A nanobody against a Desulfovibrionaceae Hpt domain-containing protein

The starting design was a 121-residue nanobody modelled against the two ends of its target, an Hpt domain-containing protein from Desulfovibrionaceae. Its CDR3 loop ran along a strand near the target's N-terminus, while CDR1, CDR2 and nearby framework residues met the adjoining surface and the C-terminal tail. All structures and binding changes described here are computational predictions, not experimental observations.

Target sequence: MKDKYVIVVDPVIAPIMPRYMELREQEHQDLMQALASGDPQQVALLGHRLKGTGASYGMDMLTELGTQLEQAGQTADLQTAEVVARRIRMFLDRIELVYPEGAP

Starting nanobody: QVQLVESGGGLVQAGGSLRLSCAASGFTGSIIYARWYRQAPGKEREWVAAIIIGDGSAYYADSVKGRFTISRDNAKNTVYLQMNSLKPEDTAVYYCNVIIRGLSGLSREYWGQGTQVTVSA

Predicted complex (target, then binder):
Amino acid sequence: MKDKYVIVVDPVIAPIMPRYMELREQEHQDLMQALASGDPQQVALLGHRLKGTGASYGMDMLTELGTQLEQAGQTADLQTAEVVARRIRMFLDRIELVYPEGAP
Amino acid sequence: QVQLVESGGGLVQAGGSLRLSCAASGFTGSIIYARWYRQAPGKEREWVAAIIIGDGSAYYADSVKGRFTISRDNAKNTVYLQMNSLKPEDTAVYYCNVIIRGLSGLSREYWGQGTQVTVSA
């Protein structure tokens, strides 16, 4: 069995989950660009956005990582932000979405 | 090691009831999702019911709606299937399936070994 971050998708949000995941991929690309540019304000903004959506999509890990990223950006700690960005990448790579059978 | 122990199966007359239990042990963390499947002789295994452990939302195959109820007791790490108004076509081996989230957030899927339910006319 491979180790995965399993997310059981609430049927209410299931139709928009593919778009939600697509946005997380785009935001991670934006984060890597902000780190390359040395832009801590953009890092904090991206952290704030990630934190704000995690709980609604059952992704407490993203809420925690977003909080760390926001704080790192607010203190211009780009070394910590880079570590957090790599953890976000690992989470996104290891996520498995489970859609309940029989849900509308 | 994680163990799932199914129980509560047996022989029952049509119209009767059975309650299946699936007790999970040998892990830290929590069950986040549970399902029951069944497999009749010569048929493919089919999904019967599911429950999202966090909010208790339950879903059922059309063939069992109104007759079966999935539930859980989180303190006992146990999932139940209450089967009422049983029919001969409910005869099958019933399998429990759970997803357990560990403390790290990493999760795994587990299957029970099955319990036989036989419904006589």
């Amino acid at each position: 069995m491979k180790d995965k971050y399993v997310i059981v998708v609430d049927p209410v949000i299931a139709p928009i989950m593919p778009r939600y995941m697509e946005l997380r991929e785009q935001e991670h690309q934006d984060l890597m660009q902000a780190l390359a540019s040395g832009d801590p304000q953009q890092v904090a903004l991206l952290g704030h956005r990630l934190k704000g959506t995690g709980a609604s999509y059952g992704m407490d890990m993203l809420t925690e990582l977003g909080t760390q990223l926001e704080q790192a950006g607010q203190t211009a700690d780009l070394q910590t932000a880079e570590v957090v960005a790599r953890r976000i990448r690992m989470f996104l790579d290891r996520i498995e979405l489970v859609y309940p059978e029989g849900a509308p | 090691q994680v163990q799932l122990v199914e129980s509560g199966g047996g022989l029952v007359q049509a119209g009767g009831s059975l309650r299946l239990s699936c007790a999970a042990s040998g892990f830290t963390g929590s069950i986040i999702y549970a399902r029951w499947y069944r497999q009749a002789p010569g048929k493919e295994r089919e999904w019967v019911a599911a429950i999202i452990i966090g909010d208790g939302s339950a879903y059922y195959a059309d063939s069992v709606k109104g007759r079966f109820t999935i539930s859980r007791d989180n303190a006992k790490n146990t999932v139940y299937l209450q089967m009422n108004s049983l029919k001969p076509e409910d005869t099958a081996v019933y399998y429990c399936n759970v997803i357990i989230r560990g403390l790290s957030g990493l999760s795994r899927e587990y299957w029970g070994q099955g319990t036989q339910v036989t419904v006589s006319a």

Numbering runs sequentially along each chain and follows no antibody scheme. The nanobody's Ile32, Tyr33 and Ile52 gathered around target Val8, and its Arg35 formed a salt bridge with target Glu101. In CDR3, Arg101 and Ser107 hydrogen-bonded to the backbone of the target strand. Each mutant was made from the running best, initially this design, and compared with it.

The first mutant changed Tyr33 to Leu, Ser104 to Lys and Leu106 to Ile. In CDR1, Tyr33 had packed against target Val8, Val98 and Pro100 and hydrogen-bonded to Glu101. In CDR3, Ser104 had grazed target Tyr5 and Met61, and Leu106 had rested on target Asp3, Lys4 and Tyr5. Predicted affinity was far lower. No reliable pose emerged, so the new contacts were unknown and no single substitution could be blamed.

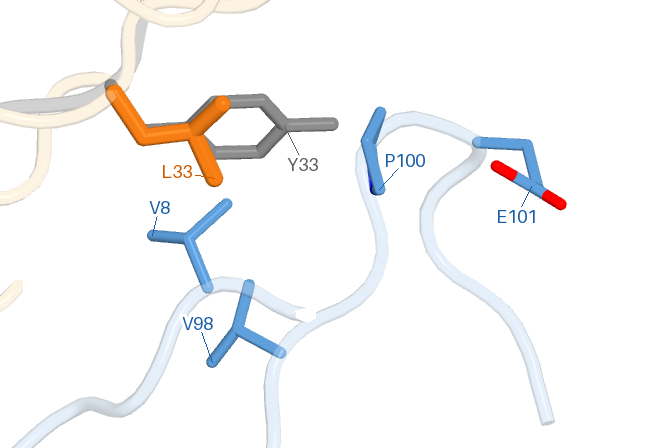
Tyr33 to Leu near target Val8, Val98, Pro100 and Glu101, with the old side chain gray, the new one orange and target residues blue. The close-ups each come from a single predicted structure, whose polar contacts are dashed; only those that persist from model to model count as bonds in the text.

Next, Arg101 to Phe, Gly105 to Phe and Ser107 to Tyr put aromatic rings into CDR3. Arg101 had bonded to the backbone of target Val6, and Gly105 had brushed target Lys4 and Tyr5. Ser107 had paired backbones with target Lys4 and packed on Val6. The mutant scored far below the running best and had no dependable pose. The rings may have crowded a loop lying close against the strand.

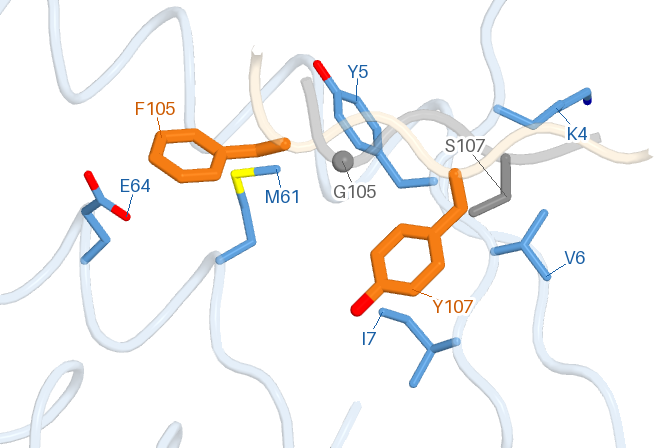
Ser107 to Tyr and Gly105 to Phe near target Lys4, Tyr5, Val6 and Glu64.

Another mutant combined Tyr59 to Arg, Arg101 to Gly and Leu106 to Ile. Tyr59, in CDR2, had lain against target Pro100, Gly102 and Ala103, while the other two had met the target strand. It was predicted to bind far more weakly, and its placement was uncertain. Disturbing the contacts with both tail and strand may have left too little to hold it.

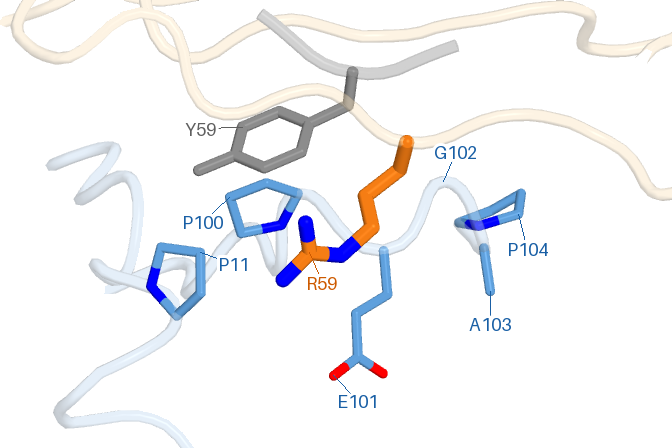
Tyr59 to Arg near target Pro100, Glu101, Gly102 and Ala103.

Ile52 to Lys, Tyr59 to Phe and Gly105 to Asp followed. Ile52, in CDR2, had packed on target Val8 and Pro100, with Tyr59 on the tail and Gly105 at the edge of the strand. Predicted affinity was lower, again without a trustworthy pose. Placing a charged lysine against nonpolar residues was one plausible cost.

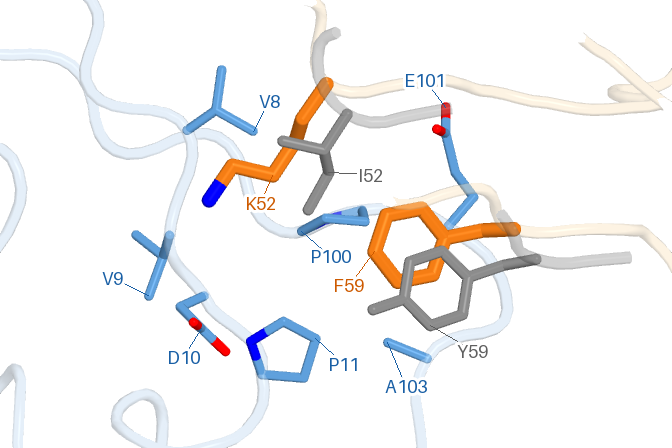
Tyr59 to Phe and Ile52 to Lys near target Val8, Asp10 and Pro100.

Ile32 to Lys, Ile99 to Leu and Leu106 to Arg altered side chains that had touched target Val8, Val6 and the Asp3 to Tyr5 stretch, respectively. This mutant scored far below the running best. The model could not place it confidently, perhaps because charged side chains had replaced hydrophobic packing.

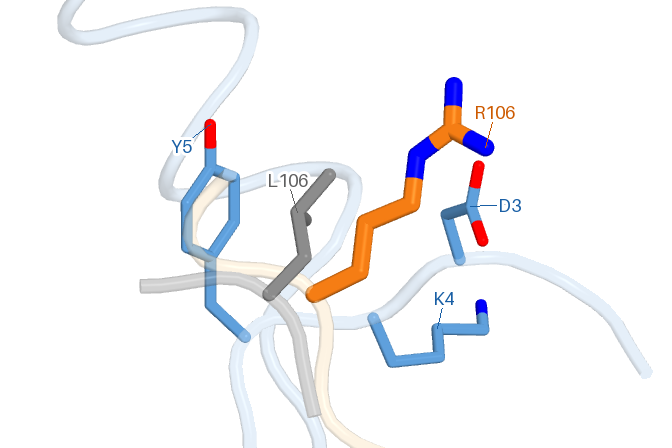
Leu106 to Arg, laid onto the earlier design's pose, near target Asp3, Lys4 and Tyr5.

Leu106 to Tyr and Ser107 to Leu enlarged neighbouring residues that had together covered target Asp3 through Val6. The pair was predicted to bind far more weakly and gave no convincing pose. Backbone pairing requires a close approach, which the added bulk may have obstructed.

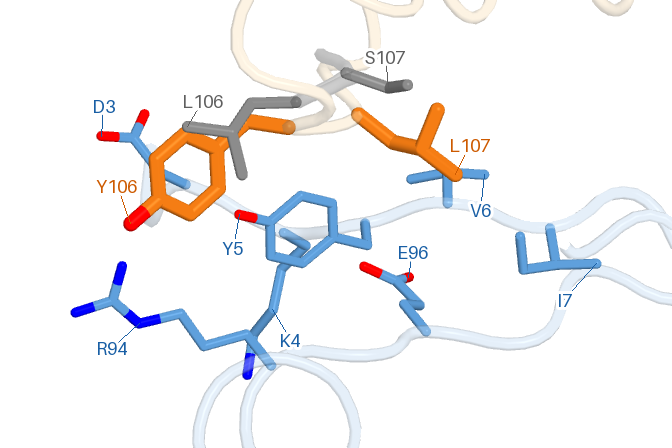
Ser107 to Leu and Leu106 to Tyr, laid onto the earlier design's pose, near target Lys4, Tyr5 and Val6.

The next mutant carried Ile52 to Val, Arg108 to Asn and Glu109 to Asp. Ile52 had touched target Val8 and Pro100, Arg108 had formed a salt bridge with target Asp3, and Glu109 had lacked a steady partner. Predicted affinity was higher, and this became the running best. Asn108 packed on target Lys2 and hydrogen-bonded to Asp3, including its backbone. Asp109 packed and paired backbones with target Met1, which Ile99 now touched too, and Ser107 gained a backbone bond to target Asp3. Val52 kept only target Val8, which Ile32 released. Longer pairing along the target's N-terminus probably outweighed the lost salt bridge, though no substitution was tested alone.

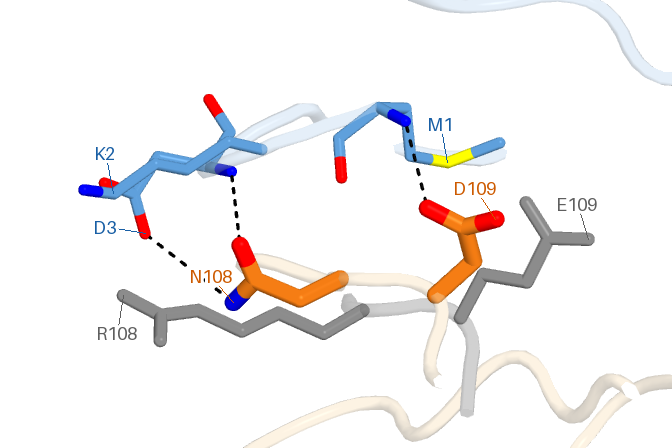
Arg108 to Asn and Glu109 to Asp beside target Met1, Lys2 and Asp3.

Ser104 to Ala and Asn108 to His came next. Ser104 had only skimmed target Tyr5, whereas Asn108 had engaged target Lys2 and Asp3. The mutant scored below the running best. Ala104 remained peripheral and His108 found no steady contact. Ser107 lost its bond to target Asp3, and Asp109 lost part of its hold on target Met1, suggesting that asparagine had helped align its neighbours.

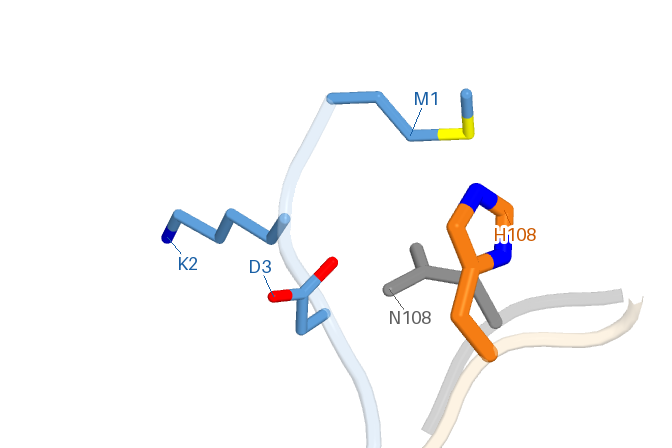
Asn108 to His beside target Met1, Lys2 and Asp3.

Tyr33 to Glu was then paired with Leu106 to Tyr. Tyr33 had covered target Val8, Val98 and Pro100 and bonded to the Glu101 backbone, while Leu106 had lain along the strand. Predicted affinity was much lower, with no reliable pose. A carboxylate probably suited that nonpolar patch poorly, although Tyr106 could also have contributed.

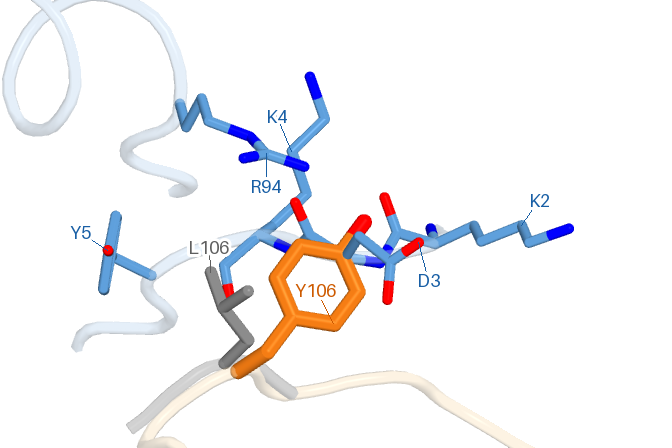
Leu106 to Tyr, laid onto the earlier design's pose, near target Asp3, Lys4, Tyr5 and Arg94.

Ala50 to Gln, Asp55 to Thr and Gly105 to Arg changed two CDR2 residues with no steady contact and a glycine that had brushed target Lys4 and Tyr5. The mutant was predicted to bind far more weakly. Yet Gln50 packed on target Pro100 and bonded to its backbone, and Arg105 packed on target Tyr5 and formed a salt bridge with Glu64. Thr55 stayed free, and Asn108 lost a hydrogen bond to target Asp3. These contacts did not explain so large a drop.

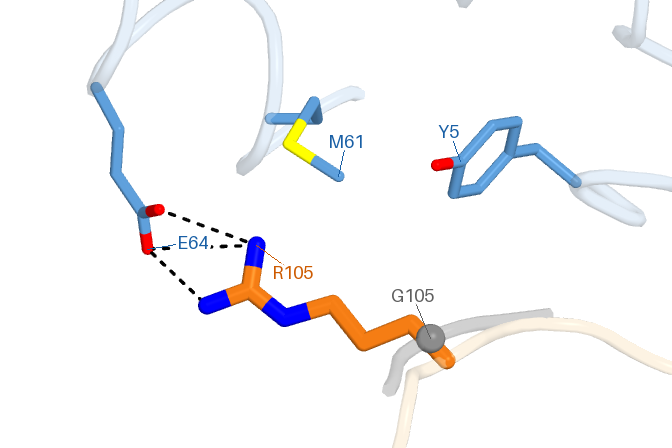
Gly105 to Arg near target Tyr5, Met61 and Glu64.

Another mutant joined Tyr59 to Leu, Ile99 to Val and Asn108 to Gly. Tyr59 had rested on the tail, Ile99 on target Met1 and Val6, and Asn108 on target Lys2 and Asp3. It scored far below the running best and could not be placed with confidence. Trimming all three side chains may have loosened both ends of the interface.

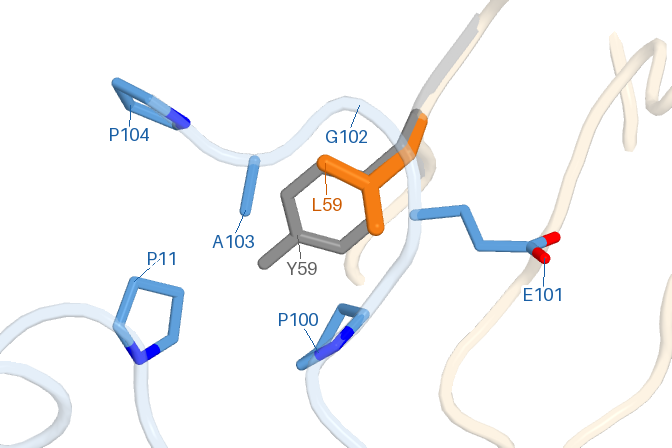
Tyr59 to Leu, laid onto the earlier design's pose, near target Pro100, Gly102 and Ala103.

Tyr33 to Ile was tried with Ala50 to Gln. Tyr33 had spanned target Val8, Val98, Pro100 and the Glu101 backbone, while Ala50 had no steady contact. This mutant was predicted to bind more tightly and became the running best. Ile33 retained target Val8 and Val98, and Gln50 bonded to the backbone of target Pro100. Arg35 and framework Trp47 picked up target Pro104, although Trp47 left target Gly102 and Ile99 left target Val6. Gln50 had fared badly in a mutant retaining Tyr33, so the smaller isoleucine may have made room for it.

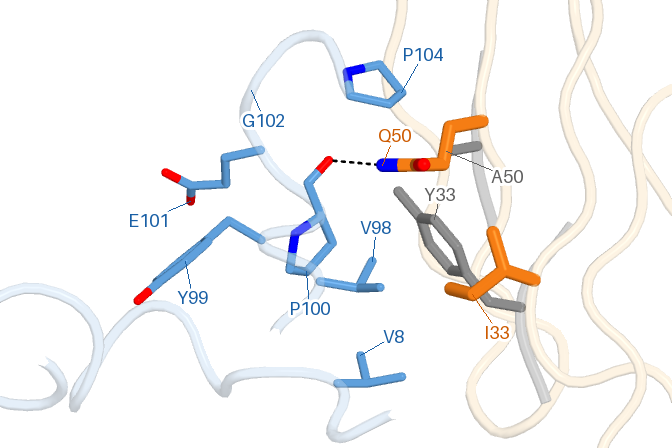
Tyr33 to Ile and Ala50 to Gln near target Val8, Val98, Pro100 and Pro104.

Ile99 to Val and Ser107 to Leu followed. Ile99 had packed on target Met1, and Ser107 had paired backbones with target Asp3 and Lys4 while touching Val6. Predicted affinity was far lower, and no dependable pose was found. As before, leucine may have been too bulky at position 107, though the shortened residue 99 was also a suspect.

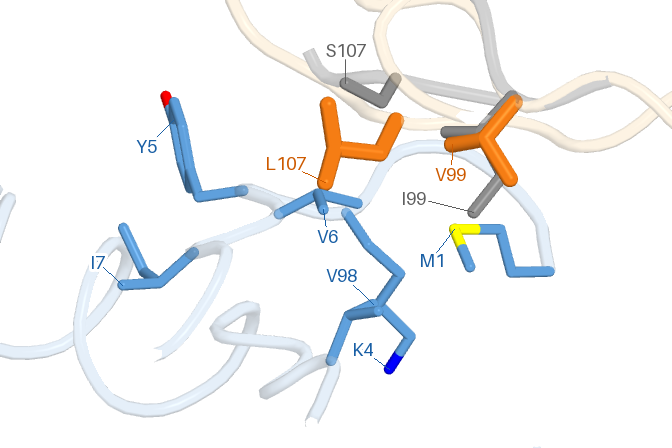
Ser107 to Leu and Ile99 to Val, laid onto the earlier design's pose, near target Met1, Lys4 and Val6.

Asp55 to Thr and Ser104 to Asn altered two residues without steady target contacts. Predicted affinity was essentially unchanged, and the running best stayed. Neither new side chain engaged the target, which probably explained the indifference, although Trp47 regained target Gly102 and Gln50 added packing on target Pro100.

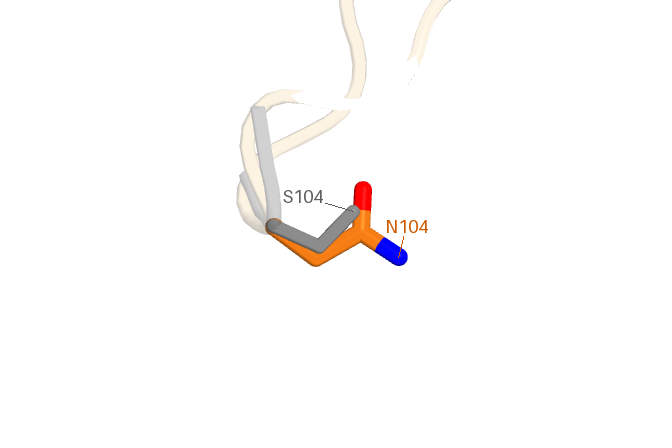
Ser104 to Asn, with no target residue close enough to be drawn.

The next mutant changed Tyr59 to Leu and Ser107 to Pro. Tyr59 had been touching target Pro100 and Glu101, and Ser107 had been paired with the strand. It scored far below the running best, with no credible pose. Proline lacks a backbone NH and restricts the chain's shape, so it could have broken the pairing, while Leu59 offered the tail no flat ring.

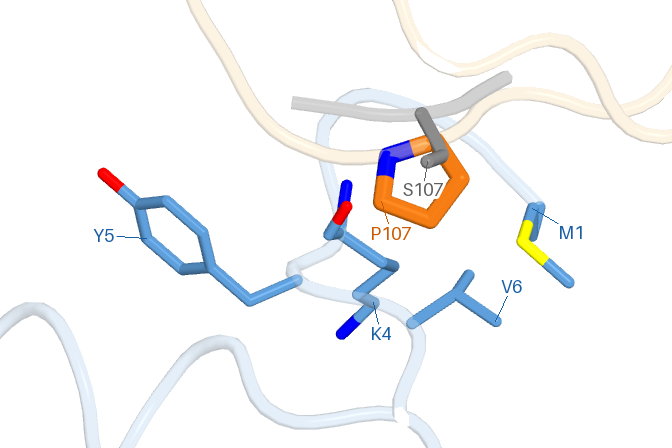
Ser107 to Pro, laid onto the earlier design's pose, near target Met1, Lys4, Tyr5 and Val6.

Ile32 to Val and Ile99 to Leu made conservative changes to residues then packing on target Val6 and Met1, respectively. The mutant was predicted to bind much more weakly. Val32 only grazed target Val8, and Leu99 moved from target Met1 to Val6. Ser107 and Asn108 lost bonds to the backbone of target Asp3, and Asp109 lost its backbone pairing with target Met1. Small differences in hydrophobic shape had apparently unsettled the neighbouring hydrogen bonds.

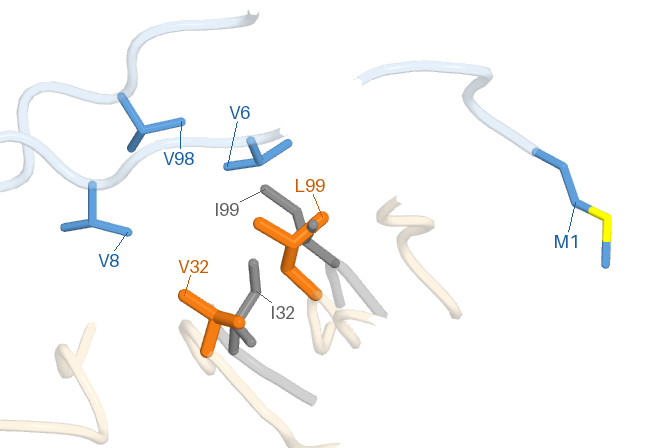
Ile99 to Leu and Ile32 to Val near target Met1, Val6 and Val8.

Asp55 to Thr and Ser104 to Asn returned, now with Gly105 to Arg. Of the old residues, only Gly105 had touched the target, lightly, at Lys4 and Tyr5. Predicted affinity was higher, making this the running best. Arg105 packed on target Tyr5 and formed a salt bridge with Glu64 on a target helix. Thr55 stayed free, Asn104 grazed target Tyr5, and Gln50 added packing on target Pro100. Since the other two substitutions had been neutral together, the gain pointed to arginine, whose long chain could lie on the ring and still reach the acid. Its poor showing alongside Tyr33, Gln50 and Thr55 suggested that the benefit depended on context.

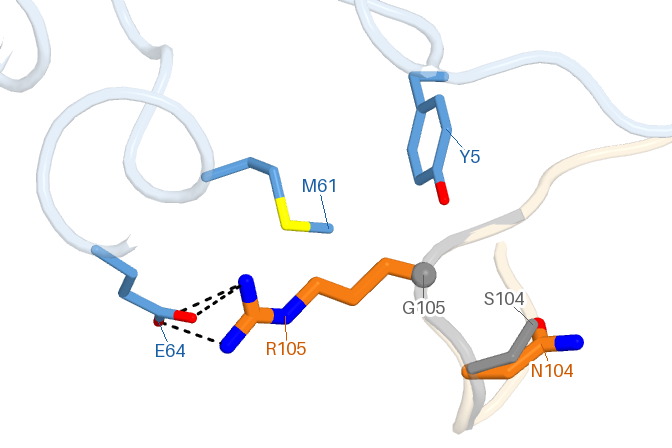
Gly105 to Arg and Ser104 to Asn near target Tyr5, Met61 and Glu64.

Gln50 to Ala, Arg105 to Gly and Asp109 to Ile were then combined. Gln50 had bonded to the backbone at target Pro100 and Gly102, Arg105 had engaged target Tyr5 and Glu64, and Asp109 had held target Met1. The mutant scored far below the running best and lacked a reliable pose, probably because several separate anchors were disturbed together.

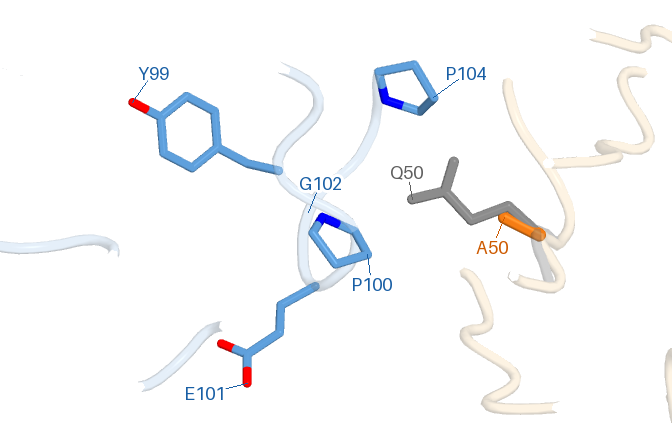
Gln50 to Ala, laid onto the earlier design's pose, near target Pro100, Gly102 and Pro104.

Gln50 to Ala was also paired with Asn108 to Arg, replacing residues that had bonded to the tail backbone and to target Asp3, respectively. Predicted affinity was lower. Ala50 scarcely reached target Pro100, and Arg108 packed on target Lys2 without restoring the original salt bridge. Ile33 shifted from target Val8 to Pro100, and target Pro104 passed from Arg35 and Trp47 to Tyr37. The missing hydrogen bonds were the likely cost, though the two substitutions could not be separated.

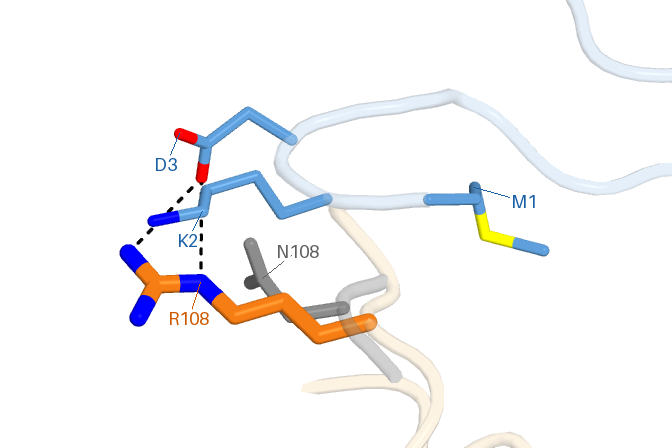
Asn108 to Arg beside target Met1, Lys2 and Asp3.

The best design overall carried Tyr33 to Ile, Ala50 to Gln, Ile52 to Val, Asp55 to Thr, Ser104 to Asn, Gly105 to Arg, Arg108 to Asn and Glu109 to Asp. It was predicted to bind far more tightly than the starting design, with a confidently modelled interface.

Final nanobody: QVQLVESGGGLVQAGGSLRLSCAASGFTGSIIIARWYRQAPGKEREWVAQIVIGTGSAYYADSVKGRFTISRDNAKNTVYLQMNSLKPEDTAVYYCNVIIRGLNRLSNDYWGQGTQVTVSA

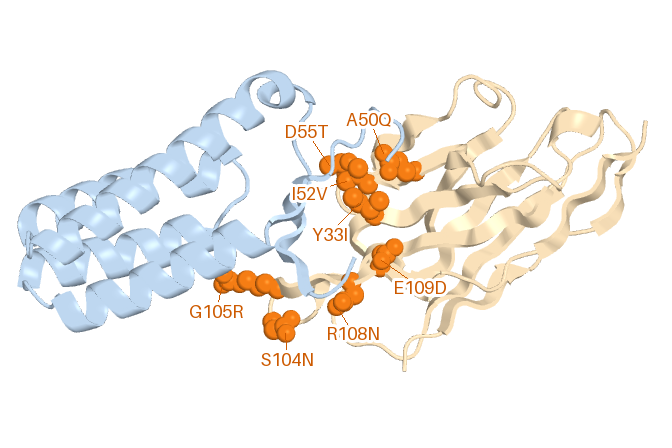
The whole final complex, with the target pale blue, the nanobody pale orange and side chains that differ from the start as orange spheres.

The predictions favored a binder that followed the target's backbone from Met1 to Val6. On the nanobody, that meant Arg101, Leu106, a small serine at 107 and short polar residues at 108 and 109, supported by isoleucines at 32 and 99. Arginine at 105 extended the interface to target Tyr5 and Glu64. Target Val8 and Val98 suited compact hydrophobic side chains, here Ile33 and Val52, while the tail suited a hydrogen-bonding Gln50 with aromatic packing from Trp47 and Tyr59. Nanobody positions 55 and 104 contributed little direct contact.

The predictions disfavored mutants with bulk or proline at nanobody position 107, charges at 32, 33 or 52, or replacements of Tyr59, Ile99, Arg101 or Leu106. Those substitutions always came with others, so each warning remains an inference. Above all, the favored designs kept CDR3 paired with the target strand while adding contacts around it.